# A nanobody against a STAS/SEC14 domain-containing protein

How do you cover a protein surface made largely of aromatic rings and methionines, with charged side chains close by? That is the problem posed by this mostly helical site on a bacterial STAS/SEC14 domain-containing protein. Rings are rigid, methionines are pliable, and charges are costly to take out of water.

Here is the target: MIEQLSNFPENVVAIVCKGRVTKADYDAVLAPAVRDALEKHDKIRIYYEIAPDFSGFDPGAMWEDFRVGMEHLTRWERVALVTDAEWIKHTMQFFSFMMPGEMKAFSTAQADQARDWIIAQ

And here is the starting nanobody, our binder: QVQLQESGGGLVQAGGSLRLSCTTSGRGYIITLVSWFRQAPGEEREFVGAIIVDVGHADYADSVKGRFTISRDNAKNTFYLQMNSLKTEDTAVYYCAALAVRRRNPINAGEYWGQGTQVTVSS

Folding the sequences together gives this model.
């Protein structure tokens, strides 16, 4: 599932992937949150965390993740990715070359640092 | 603009194998993700599998996991779907699709589709 976190500034979309993540989770939680934030702000920041109980993505979830990310490439001011998965980190490095904003990967032990960075001026 | 062309479809008996090809072209674009989808008559389009081009990480539908494999050629302009242990329920039109950005001006990210190739699995 995807859970949207509260207590972030309104230009930050903060989510945590827990357990099994599906296409429906992207459609019901992430895509609407991004759309709503982009209606109010020209550029937004993303805090994207993979929780310890994460068990995987359903088939096709990767296509939806890439589609949402690439649809708005110039609208991402900052992206914080919190994960220990190396293939996810390497994929995000590839995205960072294509976008004008900043992207940083943090280990799960560095989640507080990621939160501080994503809200900083 | 990115163009995709599928080939390699046809008639095959259940238990057989078939390899589909997706030839990509698009000067001035970077392809980030290539995916295969399929659609049987009267059904909605179904995800089959995807590969992250730069990293080579692949993801597959549960119904094809272990039987289908996505790969690409050394020239990196053709992607393959190797389909083994085919079943009659694998009968569908197969589409390749790509997500890509322009090299010069990446604000024009896009989704691109091939025309499809028919795969028919007979019992």
């Amino acid at each position: 599932m995807i859970e949207q976190l509260s207590n972030f500034p309104e230009n930050v979309v903060a989510i945590v992937c827990k357990g099994r993540v599906t296409k429906a989770d992207y459609d019901a939680v992430l895509a609407p949150a991004v759309r709503d934030a982009l209606e109010k702000h020209d550029k937004i920041r993303i805090y994207y965390e993979i929780a310890p109980d994460f068990s995987g993505f359903d088939p096709g979830a990767m296509w939806e993740d890439f589609r949402v990310g690439m649809e708005h490439l110039t609208r991402w001011e900052r992206v914080a990715l919190v994960t220990d998965a190396e293939w996810i980190k390497h994929t995000m490095q590839f995205f960072s070359f294509m976008m004008p904003g900043e992207m940083k990967a943090f280990s799960t032990a560095q989640a507080d640092q990621a939160r501080d960075w994503i809200i900083a001026q | 603009q990115v163009q995709l062309q599928e080939s390699g479809g046809g008639l095959v008996q259940a238990g057989g194998s078939l390899r589909l090809s997706c030839t990509t072209s698009g000067r001035g674009y970077i392809i980030t993700l290539v995916s295969w989808f399929r659609q049987a008559p009267g059904e909605e389009r179904e995800f089959v599998g995807a590969i992250i081009v730069d990293v080579g990480h692949a993801d597959y539908a549960d119904s094809v996991k272990g039987r289908f494999t996505i790969s690409r050629d050394n020239a990196k302009n053709t992607f393959y779907l190797q389909m083994n242990s085919l079943k009659t329920e694998d009968t569908a039109v197969y589409y390749c699709a790509a997500l890509a950005v322009r090299r010069r001006n990446p604000i024009n990210a896009g989704e691109y589709w091939g025309q499809g190739t028919q795969v028919t699995v007979s019992s």

Every structure and binding outcome here is a computed prediction, and none comes from an experiment. Residues are numbered sequentially along each chain, not by an antibody scheme. Each design is built on the best so far, the incumbent, and compared with it.

## Around the target's W63

We begin with L33Y+L99M. Within the binder, this change is predicted to decrease affinity for the target sharply. In the incumbent, L33 of CDR1 lies against target M62, W63 and F66, while L99 of CDR3 meets W63, F66 and M70. The mutant cannot be placed reliably on the target, so we have no new contacts to inspect and cannot blame either mutation alone. Both leucines stay.

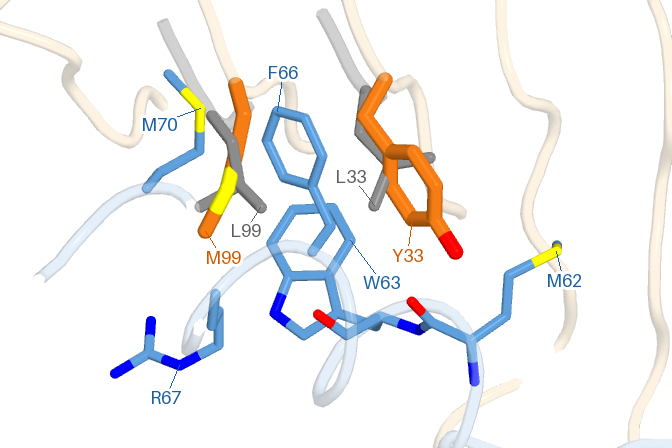
Binder L33Y+L99M beside target M62, W63, F66, R67 and M70, with old side chains gray, new ones orange and target residues blue. Only one of the repeated predictions is pictured each time, with dashes for its possible hydrogen bonds; the description keeps to bonds found in a majority of the models.

Next is S35G, and the predicted binding verdict is an improvement. The binder's serine rests against target W63, whereas glycine hardly reaches it. Perhaps removing a polar side chain lets the big ring settle more comfortably, though that is an inference. This design becomes the incumbent.

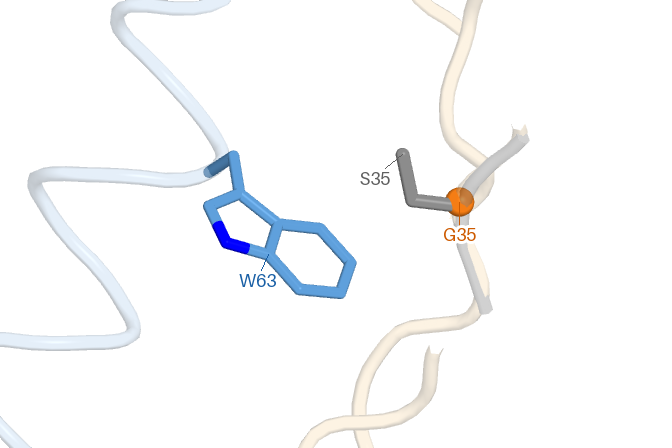
Binder S35G beside target W63.

## From the target's W87 to its M62

What H57I+R103P does to modelled binding is leave it about as it is. Isoleucine keeps the histidine's contact with target W87. Binder R103 only grazes target F97, while proline sits against M98, and elsewhere binder D59 loses contact with target M62. These shifts may cancel or may matter little, and we keep neither mutation.

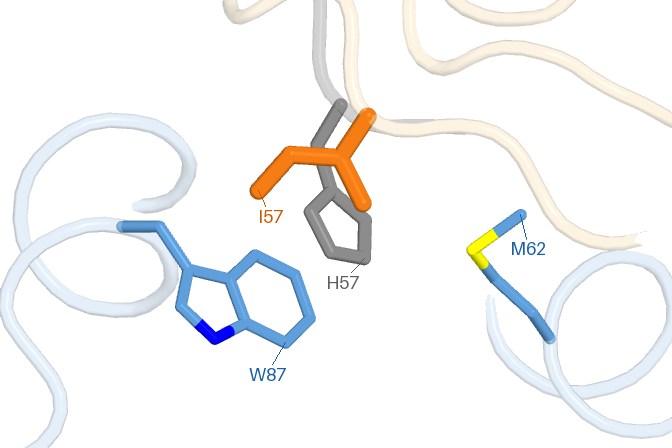
Binder H57I beside target M62 and W87.

We evaluate L33W+A98I, and the computed call is neutral. In this incumbent, binder L33 touches target W63 and F66, and tryptophan adds M62. Position 98 only brushes target W63 with either side chain. Binder E111 gains a hydrogen bond to that ring, but in CDR2, I52 loses target M62 and F66, and V55 loses target H90. The extra bulk seems to be accommodated by trading contacts, and the incumbent stands.

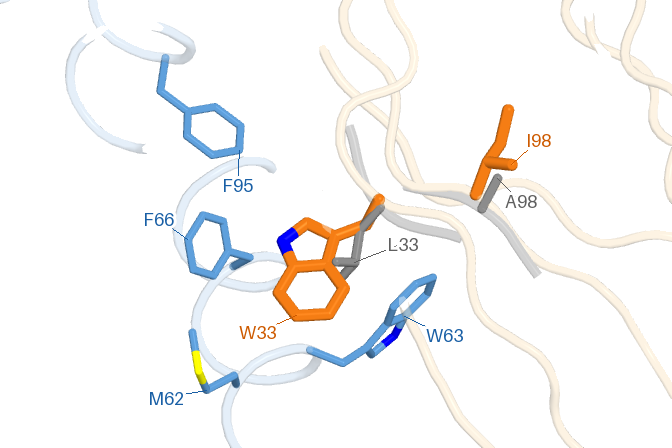
Binder L33W+A98I beside target M62, W63, F66 and F95.

The H57Y+R103L change is not expected to alter affinity appreciably. Tyrosine retains target W87 and also reaches M62, which binder D59 gives up. Leucine at 103 finds target M98. The added nonpolar contact brings no clear benefit, so this pair is set aside.

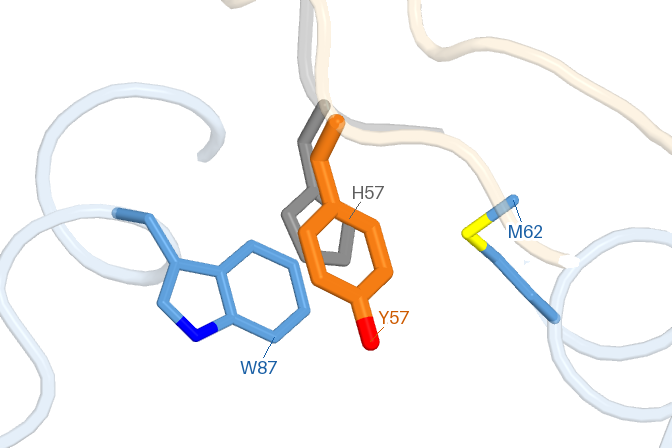
Binder H57Y beside target M62 and W87.

## The target's stretch from P59 to E71

For D54E+A109Y, the predicted verdict is greatly improved binding. Binder position 54 lies against target F94 with either acidic side chain. At 109, alanine touches only target M70, but tyrosine spreads over R67, M70 and E71. A ring with a polar tip plausibly suits a methionine flanked by long charged side chains, although we cannot separate its contribution from that of E54. Elsewhere, binder F47 gains target W63, and binder K65 comes near the like-charged target R20. Both mutations enter the incumbent.

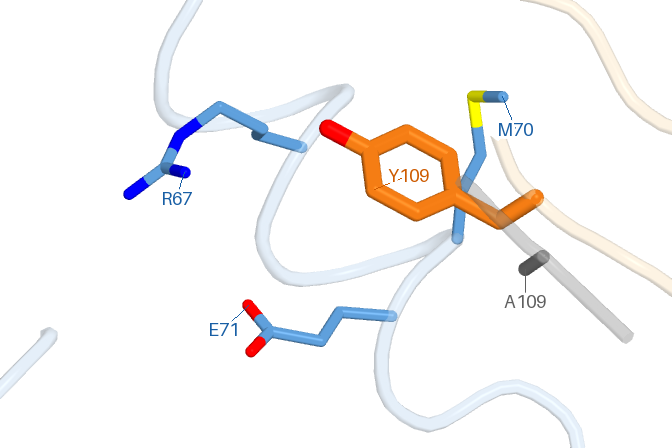
Binder A109Y beside target R67, M70 and E71.

What A50L does to predicted binding is weaken it. The binder's alanine touches target P59. Leucine reaches M62 and W63 as well, but binder L33 loses its own contact with M62. The larger side chain may be crowding a neighbor, so touching more of the target need not mean fitting it better. We keep alanine.

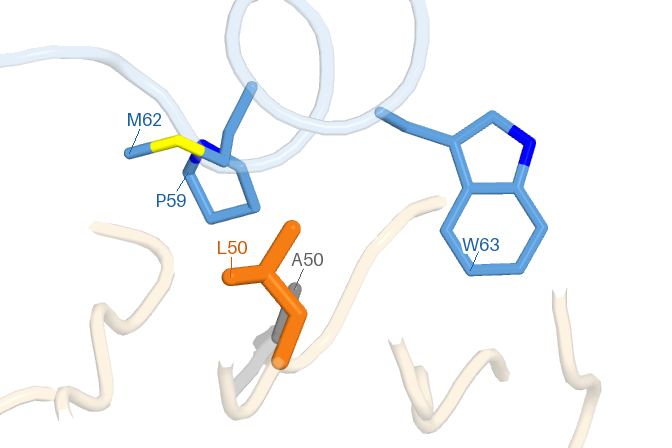
Binder A50L beside target P59, M62 and W63.

## Around the target's F66, M70 and F94

On T32V+L99N, the computed call is strongly unfavorable. Binder T32 meets target F66, M70 and F94, and valine exchanges M70 for F95. Binder L99 now spans target W63, F66, R67 and M70, whereas asparagine holds only W63 and F66. Both positions thus let go of M70, and an amide is probably a poor substitute for leucine against aromatic rings. The incumbent stays.

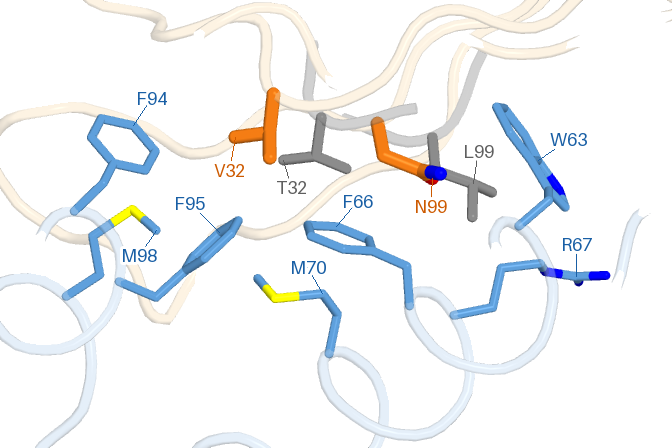
Binder T32V+L99N beside target W63, F66, R67, M70, F94, F95 and M98.

The L99R+Y109L change greatly decreases modelled affinity. Arginine loses target F66 and M70 and remains against W63 and R67, putting one positive side chain beside another. Leucine at 109 keeps target M70 but gives up the tyrosine's reach to R67 and E71. Either loss could matter, and neither mutation goes forward.

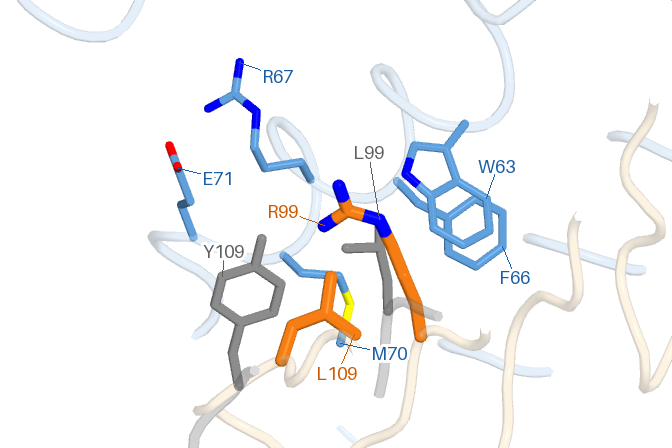
Binder L99R+Y109L beside target W63, F66, R67, M70 and E71.

Now take L99R+E111D, where the predicted verdict is much worse binding. In the incumbent, binder L99 and E111 both lean on target W63. No dependable bound arrangement emerges for the mutant, and we discard it. The arginine shared with the previous design casts suspicion on a charge at 99, but neither design isolates it.

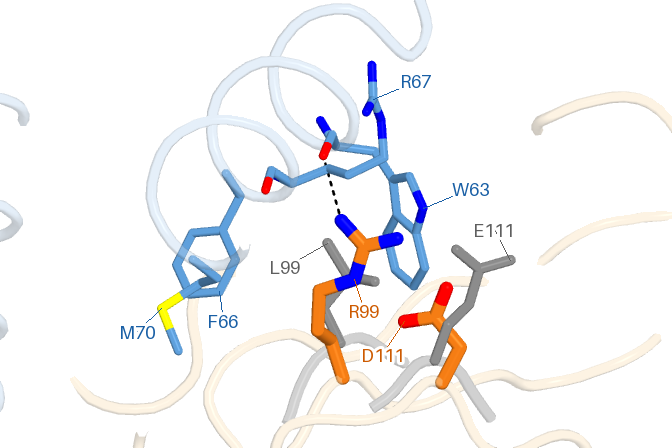
Binder L99R+E111D beside target W63, F66, R67 and M70.

What L33V+R103K is expected to do is weaken binding substantially. The shorter valine keeps target W63 and F66 but loses M62. Binder T32 also loses target F66, and binder F47 loses W63. Binder R103 has no consistent partner in this incumbent, while lysine hydrogen-bonds to the backbone of target F97 and touches F97 and M98. That gain apparently cannot offset looser central packing, so the incumbent remains.

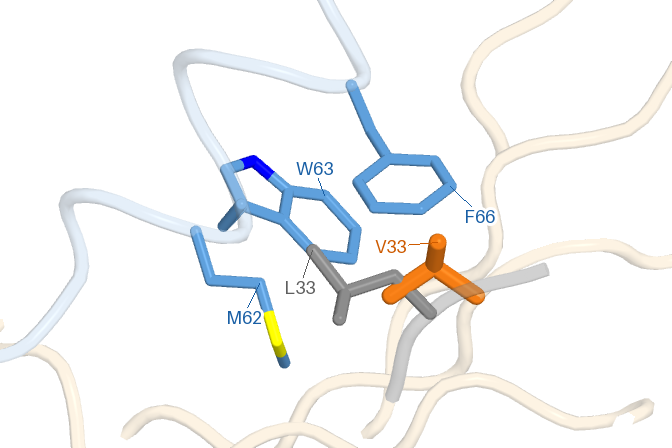
Binder L33V beside target M62, W63 and F66.

We assess T32Y+A50K, and the prediction is unfavorable by a wide margin. Binder T32 sits among target F66, M70 and F94, and binder A50 faces P59. The mutant's position on the target is too uncertain to describe. Overcrowding is a reasonable guess, especially as leucine at 50 is also a setback. Neither mutation is kept.

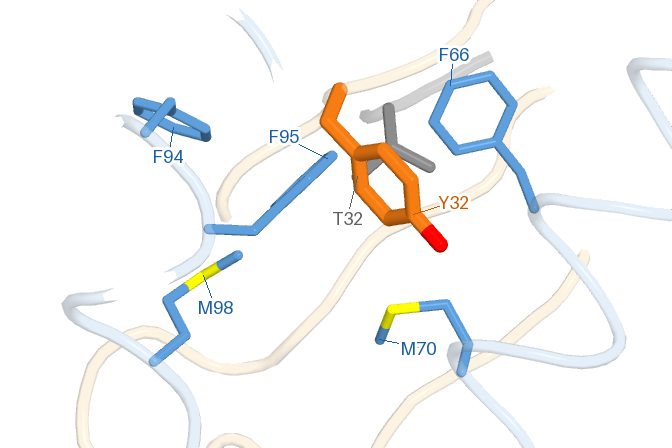
Binder T32Y beside target F66, M70, F94, F95 and M98.

Within the binder, the T32L+G35S change increases predicted affinity. Leucine keeps the threonine's contacts with target F66, M70 and F94 and adds F95 and M98, an entirely nonpolar set. The restored serine again rests on target W63. Some CDR3 contacts go, including those of binder L99 with target R67 and M70. Since glycine is preferred at 35 in the earlier background, leucine is the likelier source of the gain, but it is not tested alone. This design becomes the incumbent.

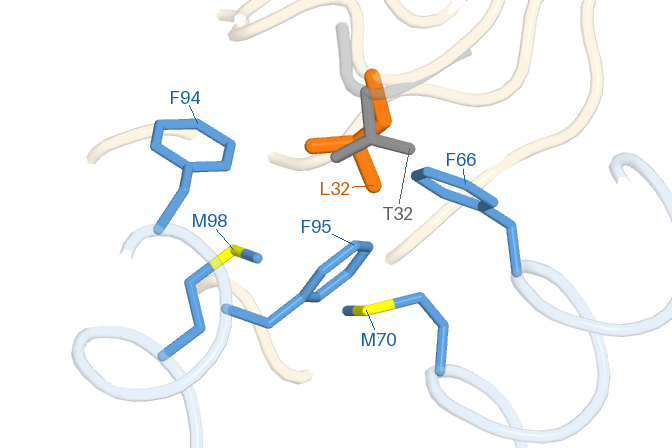
Binder T32L beside target F66, M70, F94, F95 and M98.

## CDR2, CDR3 and the target's tryptophans

For I52Y+L99A, the modelled verdict is worsened binding. Binder I52 touches target M62, F66 and W87, and tyrosine swaps F66 for T91. Alanine at 99 still meets target W63 and F66, with less surface to offer. Binder L32 loses target M70, F37 loses target W63, and Y109 loses target R67, suggesting a wider loosening. We keep the incumbent.

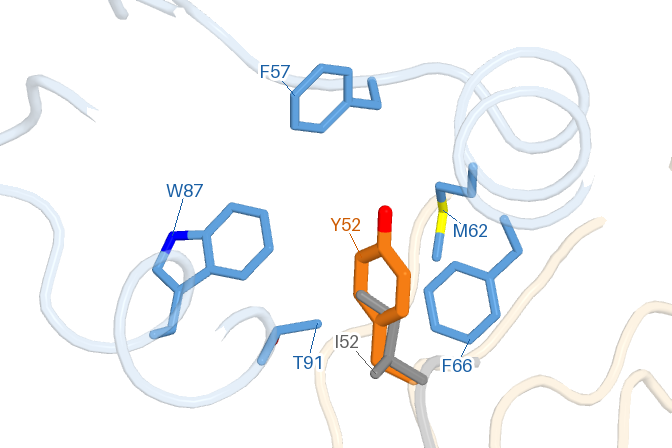
Binder I52Y beside target F57, M62, F66, W87 and T91.

What H57L does to computed binding is weaken it greatly. Histidine and leucine both lie against target W87, so the contacts do not explain the drop. Nor can we call histidine indispensable, because isoleucine and tyrosine are tolerated earlier alongside mutations at 103. Histidine stays.

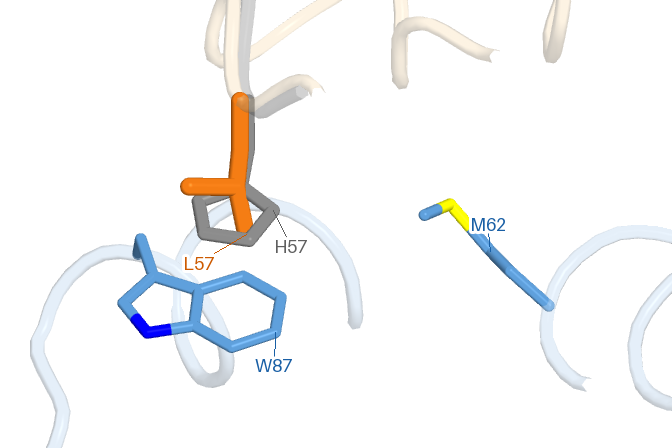
Binder H57L beside target M62 and W87.

We evaluate H57M+L99H, and the predicted call is strongly unfavorable. Methionine preserves the contact with target W87. Histidine at 99 keeps target W63 and F66, adds R67, and hydrogen-bonds to the W63 backbone. However, binder F47 loses target K23 and W63, and binder A50 loses target P59. The new bond may come at the price of packing elsewhere, and the pair is dropped.

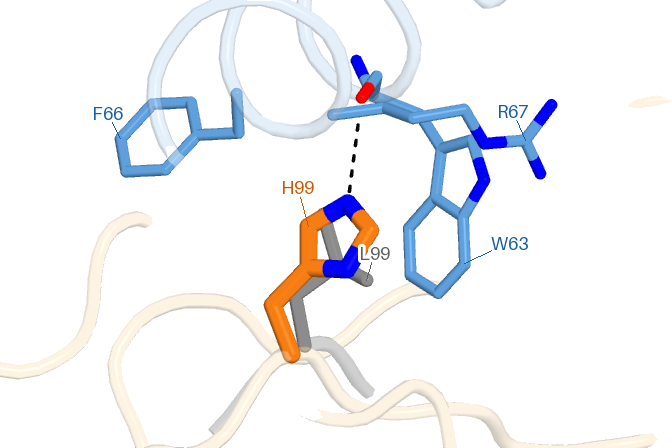
Binder L99H beside target W63, F66 and R67.

## The whole interface

The best design overall is T32L+D54E+A109Y, with serine back at 35. It is predicted to bind far better than the start, and its interface is modelled with confidence.

Here is its sequence: QVQLQESGGGLVQAGGSLRLSCTTSGRGYIILLVSWFRQAPGEEREFVGAIIVEVGHADYADSVKGRFTISRDNAKNTFYLQMNSLKTEDTAVYYCAALAVRRRNPINYGEYWGQGTQVTVSS

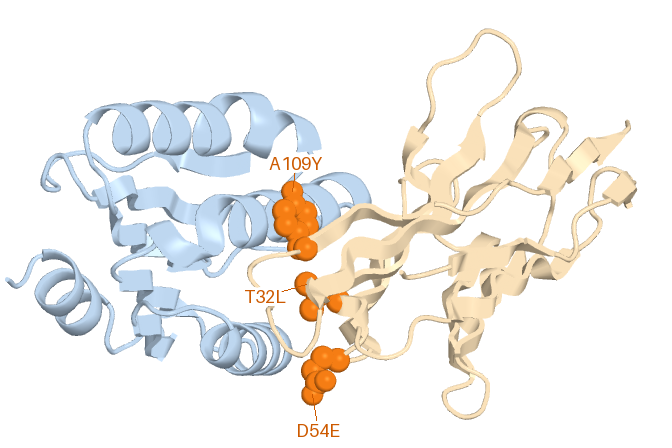
The final complex, with the target pale blue, the binder pale orange and the side chains of T32L+D54E+A109Y as orange spheres.

So what does this target want? The predictions favor a closely fitted nonpolar center. Binder L33, I52 and L99 gather around target F66, and framework F37 and F47 help enclose target W63. They favor leucine at 32 against the target's phenylalanines and methionines, and tyrosine at 109, together with E54, with the ring lying across target R67, M70 and E71. Binder H57 covers target W87, while the acidic D59 and D62, never varied here, form salt bridges with target R20.

The predictions also favor keeping binder position 50 small and avoiding leucine at 57. With the caution due to paired mutations, they argue against tyrosine at 32, valine or tyrosine at 33, and replacing L99, particularly with a polar or charged residue. Above all, they favor judging a new contact by what happens to the packing around it.